Mutating a minibinder against a bacterial DUF3892 protein

A valine on one strand of the target, a bacterial DUF3892 domain-containing protein, meets the starting 94-residue minibinder in two ways: it pairs backbone to backbone with a binder strand, and it packs against that strand's residues. All structures and binding effects here are computed, not measured.

Target sequence: MSEHQVLCINKSNRQSAHERITHIGGKNPDGASWKLTQQDAISGIESGKWKFYVNAGGHSVWVIVAVSASGNKYLKTQNDGEQPNNLLSLPECA

Starting binder: DAEYEFREGDNTLRLDQRGNTITVTFRERRRRASFVITRDGEDFTAQPRRGVTYNVAYAFALFLLRNFGGRRLSRRDLRRLKRFYLREYRRALQ

This is the structural model for those sequences.
Amino acid sequence: MSEHQVLCINKSNRQSAHERITHIGGKNPDGASWKLTQQDAISGIESGKWKFYVNAGGHSVWVIVAVSASGNKYLKTQNDGEQPNNLLSLPECA
Amino acid sequence: DAEYEFREGDNTLRLDQRGNTITVTFRERRRRASFVITRDGEDFTAQPRRGVTYNVAYAFALFLLRNFGGRRLSRRDLRRLKRFYLREYRRALQ
Repeated sequence: MSEHQVLCINKSNRQSAHERITHIGGKNPDGASWKLTQQDAISGIESGKWKFYVNAGGHSVWVIVAVSASGNKYLKTQNDGEQPNNLLSLPECA
Repeated sequence: DAEYEFREGDNTLRLDQRGNTITVTFRERRRRASFVITRDGEDFTAQPRRGVTYNVAYAFALFLLRNFGGRRLSRRDLRRLKRFYLREYRRALQ
């Protein structure tokens, strides 16, 4: 399992939670950028291949898989009783 | 808040509800599985802690929330939940 910081996302125009984020992205240690579809990122989390986090307010917060009432999977940050999804505050990936 | 425990033979299911989270623990002899379900409105997350895959945790969380959400659990309900967990776990081994 490898851990990766998410530095950016891409968003859709769609309103549903499971469609709002289309991609997540960041940088490898060698400086090269990476970008994954939300679906591939979810698969990586579920298989134990990858673990993702966001730096919010000086703290690392894990990215986790949520399930909608309709059974659709999507990414959010774990930190919440009271917090917004920190992924949605990230800049757009190039 | 609520705590439930159901033991039958060598198997024990425990659910510990605190606020919007439910910690599920299953024990069989030396084997343990645990995961945490968190509600977020009509959505949920299910995070494996030990000995369980995401697919089993998701399936259990869906079954629990759709069929028993919002009410106290009887012994019959707990038996149904334990049997459902075991069925999903055995499917995942195949």

That valine is target V67, and its backbone partner is binder F44. Along the same binder strand, D43 sits against target V67, S68 and Y74, T45 covers I64 and A66, and Q47 reaches I64. Binder D40 forms a salt bridge with target K76. From the binder's first helix, Y54 rests on target I45 and E46, and Y58 on E46, V65 and K73. Each variant is built on the best design so far, the incumbent.

E42Y with T45Y — predicted call: far worse. Binder E42, in a loop, only grazes target S68 and A69, while T45 fits against I64 and A66. The variant cannot be placed reliably on the target. Tyrosine may be too bulky for the paired strands, but either mutation could be responsible.

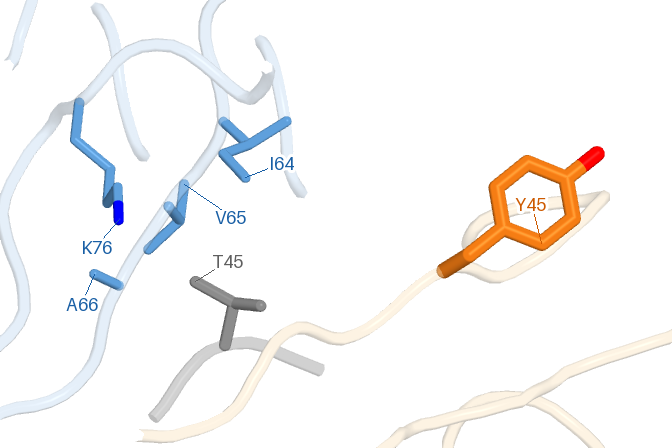
T45Y is laid onto the earlier design's pose, with the old side chain gray, the new one orange, and target I64, V65, A66 and K76 blue. Dashes in these pictures mark polar contacts in a single prediction; the description keeps to bonds found in a majority of the models.

With E42Q, D43N and A46L installed, the design is predicted to be a far inferior binder. No dependable binding geometry emerges. In the incumbent, binder D43 hydrogen-bonds to target Y74 and the A69 backbone, and a neutral amide may accept those bonds less well than a carboxylate. The charge at binder 42 also goes, and A46, which has no stable target contact, grows larger.

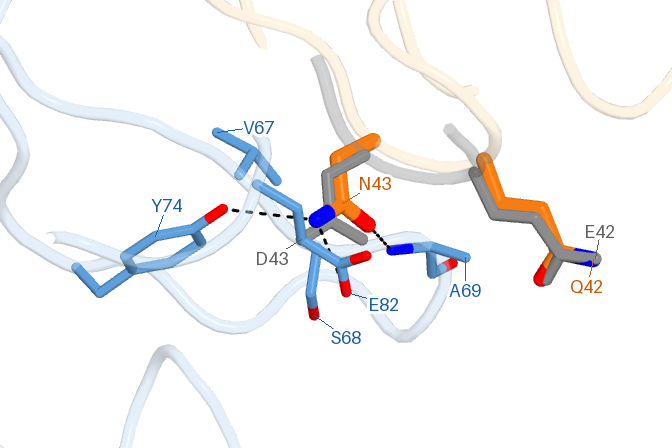
D43N and E42Q are shown with target V67, S68, A69, Y74 and E82.

With the incumbent as the baseline, D43P plus F44L sharply lowers predicted affinity. Both positions ordinarily lie against target V67, and the variant finds no settled placement. Proline removes the D43 carboxylate and a backbone NH, so it plausibly distorts the strand just where F44 pairs with the target.

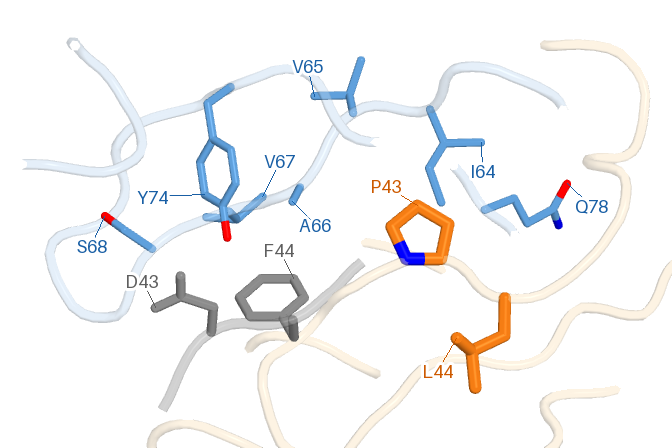
D43P and F44L are overlaid on the earlier pose beside target I64 through S68, Y74 and Q78.

The R66K, Y85F variant is set against the incumbent, and its computed binding is superior. On the binder's first helix, R66 only brushes target A69, S70 and G71, whereas K66 hydrogen-bonds to the A69 backbone. An exposed loop carbonyl suits such a donor, although Y85F, without target contact on the second helix, could contribute through the fold. Both mutations are carried forward.

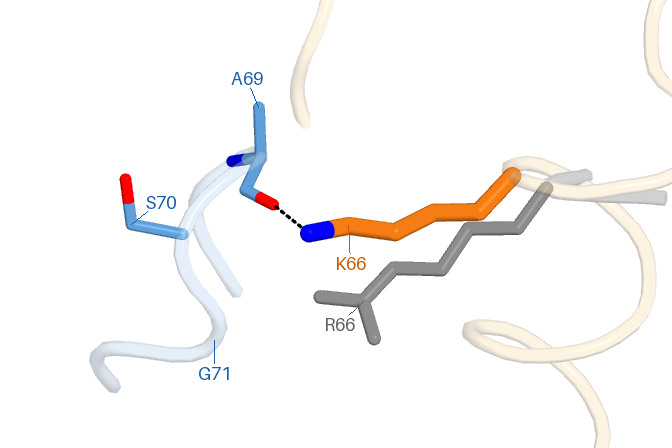
R66K is shown with target A69, S70 and G71.

Q47M with Y54A, compared with the incumbent, is predicted to reduce affinity greatly. In this incumbent, Q47 just reaches target I64 and Y54 lies against E46; the variant has no trustworthy bound arrangement. Losing the aromatic ring may remove support from the helix side of the interface, though the two mutations are not separated.

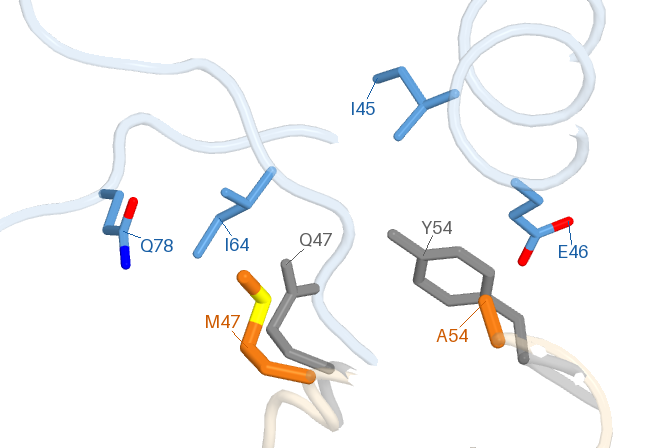
Y54A and Q47M are shown with target I45, E46, I64 and Q78.

Variant Y54A, Y58T, R72N behaves as a compromised binder in the prediction. Binder A54 still meets target E46. Y58, however, hydrogen-bonds to E46 and packs against E46, V65, V67 and K73, while T58 only skims V67 and K73. Binder 72 stays off the target. Shrinking both tyrosines probably leaves the helix too little contact surface.

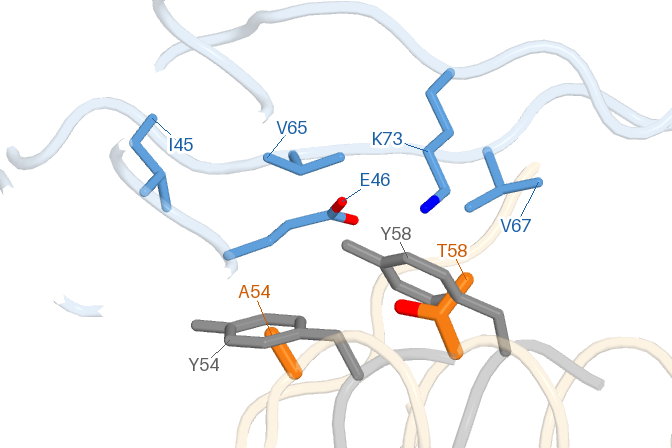
Y58T and Y54A are shown with target I45, E46, V65, V67 and K73.

A46I with P48S — predicted call: far worse. Neither original residue holds a lasting target contact. Binder I46 now grazes target V65, S48 stays clear, and binder L62 gains packing against G71. These contacts do not explain the loss; an altered shape of the pairing strand is one possibility.

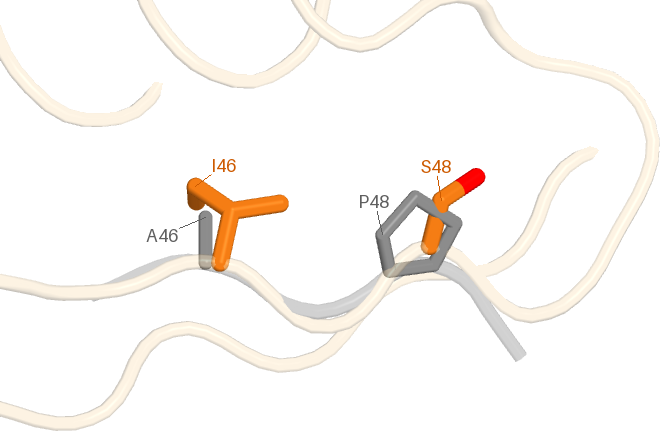
A46I and P48S are shown, with no target residue near enough to draw.

With T45S and Q47M installed, the design is expected to be an inferior binder. Binder M47 packs against target I64 more fully than glutamine does, but S45 keeps only a light touch on I64, V65 and A66. Serine lacks threonine's methyl group and favors strands less, which may account for the decline.

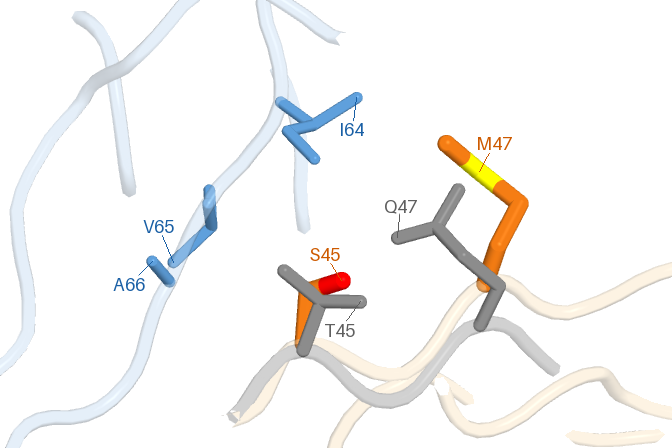
T45S and Q47M are shown with target I64, V65 and A66.

Taking the incumbent as the baseline, F26Y plus T45S lowers modelled affinity. Binder 26 has no stable target contact with either ring, and S45 again loosens the fit against target I64 and A66. Two losses sharing this change point toward the threonine methyl, without isolating it.

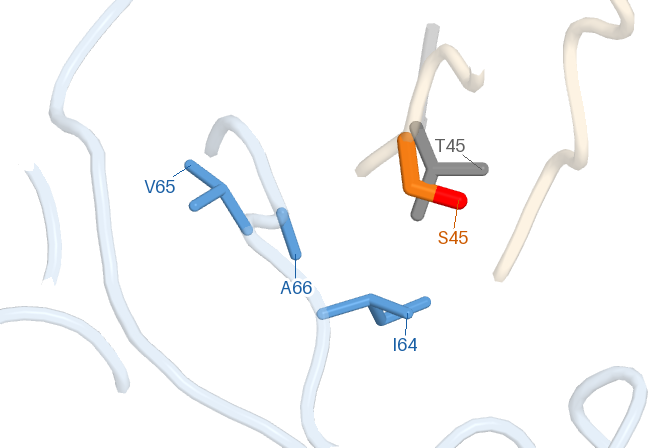
T45S is shown with target I64, V65 and A66.

The E42L, T45H, Y58D variant is set against the incumbent, and its predicted binding is far inferior. It has no reliable docked position. Aspartate replaces a ring that hydrogen-bonds to target E46 with a charge that could repel it, while histidine may fit poorly over I64 and A66. The share due to E42L is unknown.

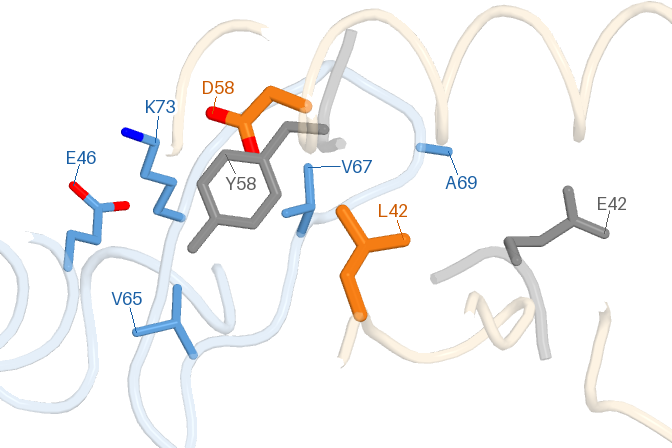
Y58D and E42L are overlaid on the earlier pose with target E46, V65, V67, A69 and K73.

E42I with K66I, compared with the incumbent, is predicted to reduce affinity severely. Binder E42 lies near target S68 and A69, and K66 bonds to the A69 backbone; with both replaced, the placement becomes uncertain. Isoleucine side chains cannot hydrogen-bond, so they may be poor neighbors for this exposed backbone.

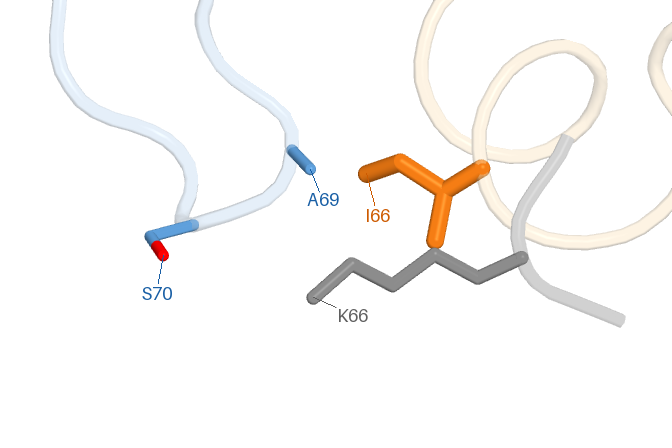
K66I is overlaid on the earlier pose with target A69 and S70.

Variant Q47M, Y58T behaves as an improved binder in the prediction. Binder M47 turns a glancing contact with target I64 into packing, as suits a flexible nonpolar chain. T58 gives up tyrosine's E46 hydrogen bond and wider reach, but sits against V67. Both mutations appear in earlier losing variants, always alongside Y54A or T45S, which suggests that Y54 and T45 need to stay. This variant becomes the incumbent.

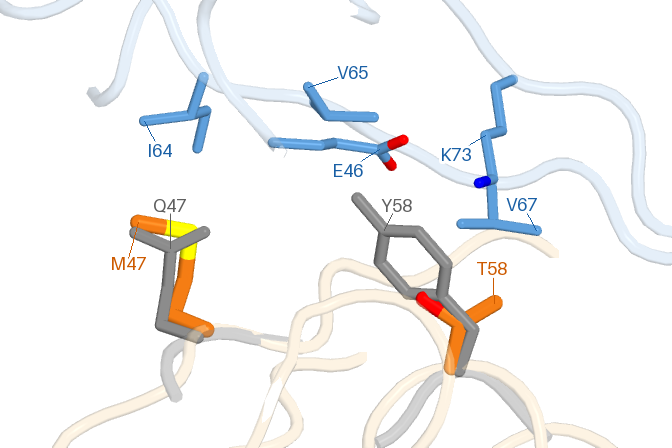
Y58T and Q47M are shown with target E46, I64, V65, V67 and K73.

T45S with A46I — predicted call: far worse. Binder S45 again slackens against target I64 and A66, I46 gains only a faint contact with V65, and the unchanged M47 loses its packing on I64. The disturbance seems to spread along the strand.

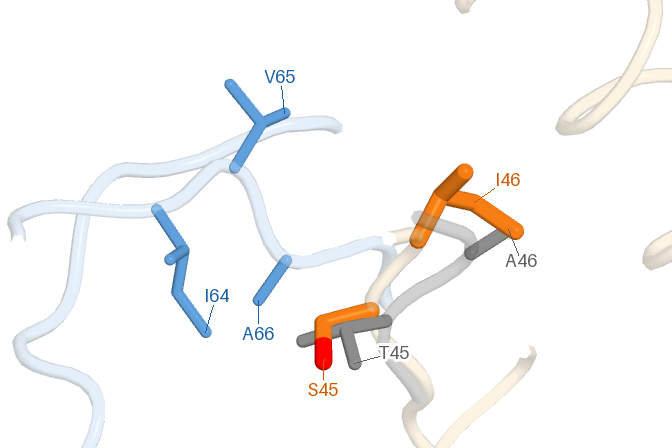
T45S and A46I are shown with target I64, V65 and A66.

With Q17F, P48S and N55D installed, the design is predicted to be a much weaker binder. Binder N55 lightly touches target E46 and K73; D55 forms a salt bridge with K73 but brings its negative charge close to E46. Binder 17 and 48 stay off the target, so the contacts leave the size of the loss unexplained.

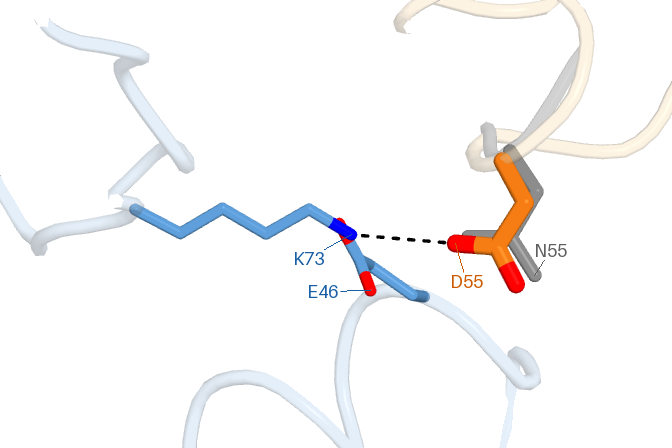
N55D is shown with target E46 and K73.

Relative to the incumbent, D40N plus L62R greatly lowers computed affinity. Binder N40 trades the salt bridge with target K76 for packing on G81 and a hydrogen bond to its backbone. Binder L62 rests on target G71 in this incumbent, whereas R62 merely brushes S70 and G71. Losing the charge pair and the nonpolar fit could each be costly.

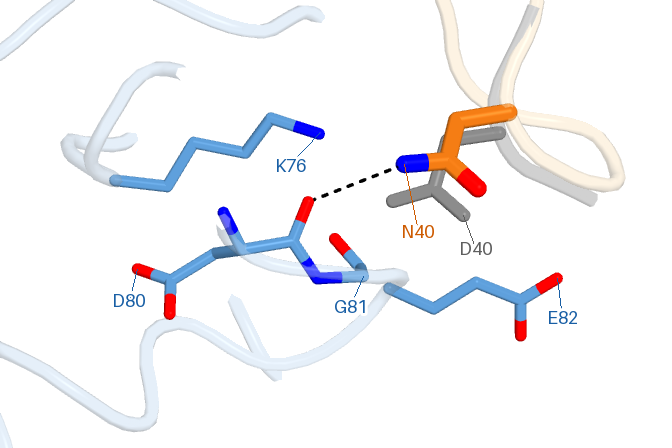
D40N is shown with target K76, D80, G81 and E82.

The A46L, L62R variant is set against the incumbent, and its modelled binding is far inferior. Here binder R62 keeps the packing on target G71 and adds a hydrogen bond to the S70 backbone. L46 newly grazes V65, however, and binder M47 comes off I64. As with isoleucine, extra bulk at 46 may shift the strand.

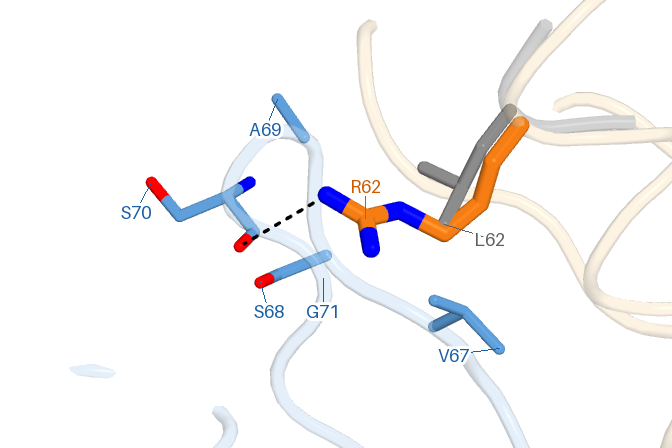
L62R is shown with target V67 through G71.

T25F with N55D and K66R, compared with the incumbent, is predicted to enhance affinity. Binder K66 has no lasting target contact in this incumbent, while the restored arginine, with its several donors, bonds to the backbones of target A69 and S70. D55 again bridges to K73 near E46, and binder 25 stays off the target. D55 is thus compatible with a gain, casting suspicion on Q17F or P48S in the earlier loss. All three mutations are kept, with no way to credit just one.

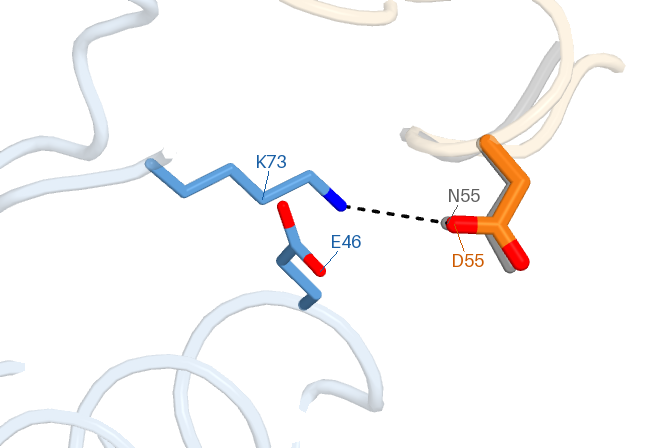
N55D is shown beside target E46 and K73.

Variant E42F, D43Y behaves as a badly compromised binder in the prediction. No convincing complex forms. The aromatic rings may crowd target S68 and A69, and tyrosine is unlikely to reproduce the short-reach hydrogen bonds from binder D43 to A69 and Y74.

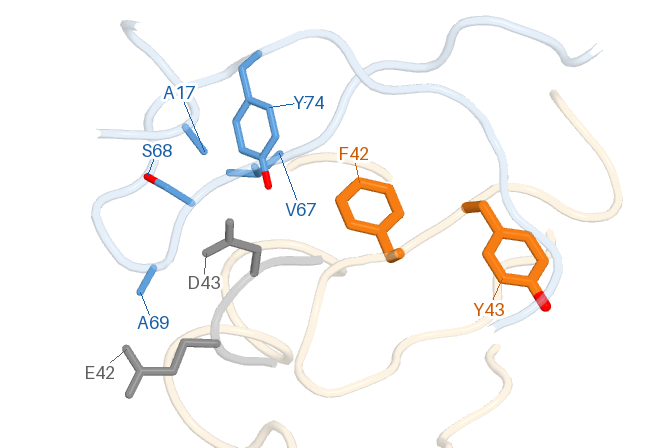
D43Y and E42F are overlaid on the earlier pose with target A17, V67, S68, A69 and Y74.

The best design overall carries T25F, Q47M, N55D, Y58T and Y85F, with position 66 back at arginine. It is predicted to bind far better than the starting design, and its interface is modelled with confidence.

Final binder: DAEYEFREGDNTLRLDQRGNTITVFFRERRRRASFVITRDGEDFTAMPRRGVTYDVATAFALFLLRNFGGRRLSRRDLRRLKRFFLREYRRALQ

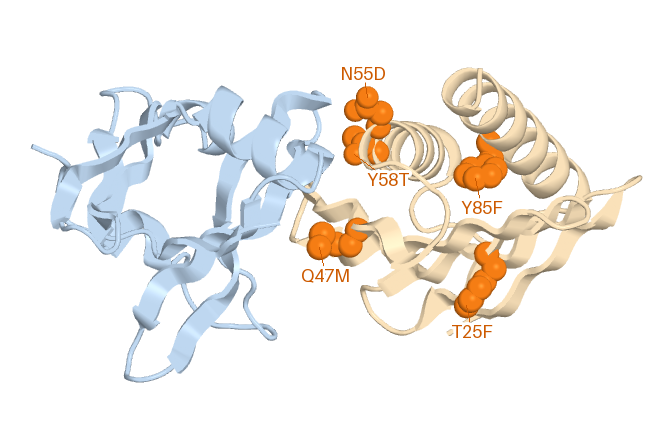
The whole final complex is shown with the target pale blue, the binder pale orange, and side chains that differ from the start as orange spheres.

The predictions favor a binder that pairs a strand with target V67 through F44 and surrounds that pairing with closely fitting side chains. On the binder, that means aspartate at 43 for target Y74 and the A69 backbone, threonine at 45 over I64 and A66, and aspartate at 40 for K76. Methionine suits binder 47, although its I64 packing is not among the final design's steady contacts. On the binder helix, the favored set is tyrosine at 54 against target E46, aspartate at 55 near K73, threonine at 58 on V67, leucine at 62 on G71, and a hydrogen-bond donor at 66, here arginine, for the A69 and S70 backbones.

The predictions disfavor variants that replace binder D43 or T45, enlarge A46, or carry Y54A, P48S or L62R. Every variant that replaces E42 also loses a reliable placement, despite that residue's light contact. Because the mutations always come in groups, these are inferences from recurring patterns, and together they favor preserving the pairing strand's shape even at positions that hardly meet the target.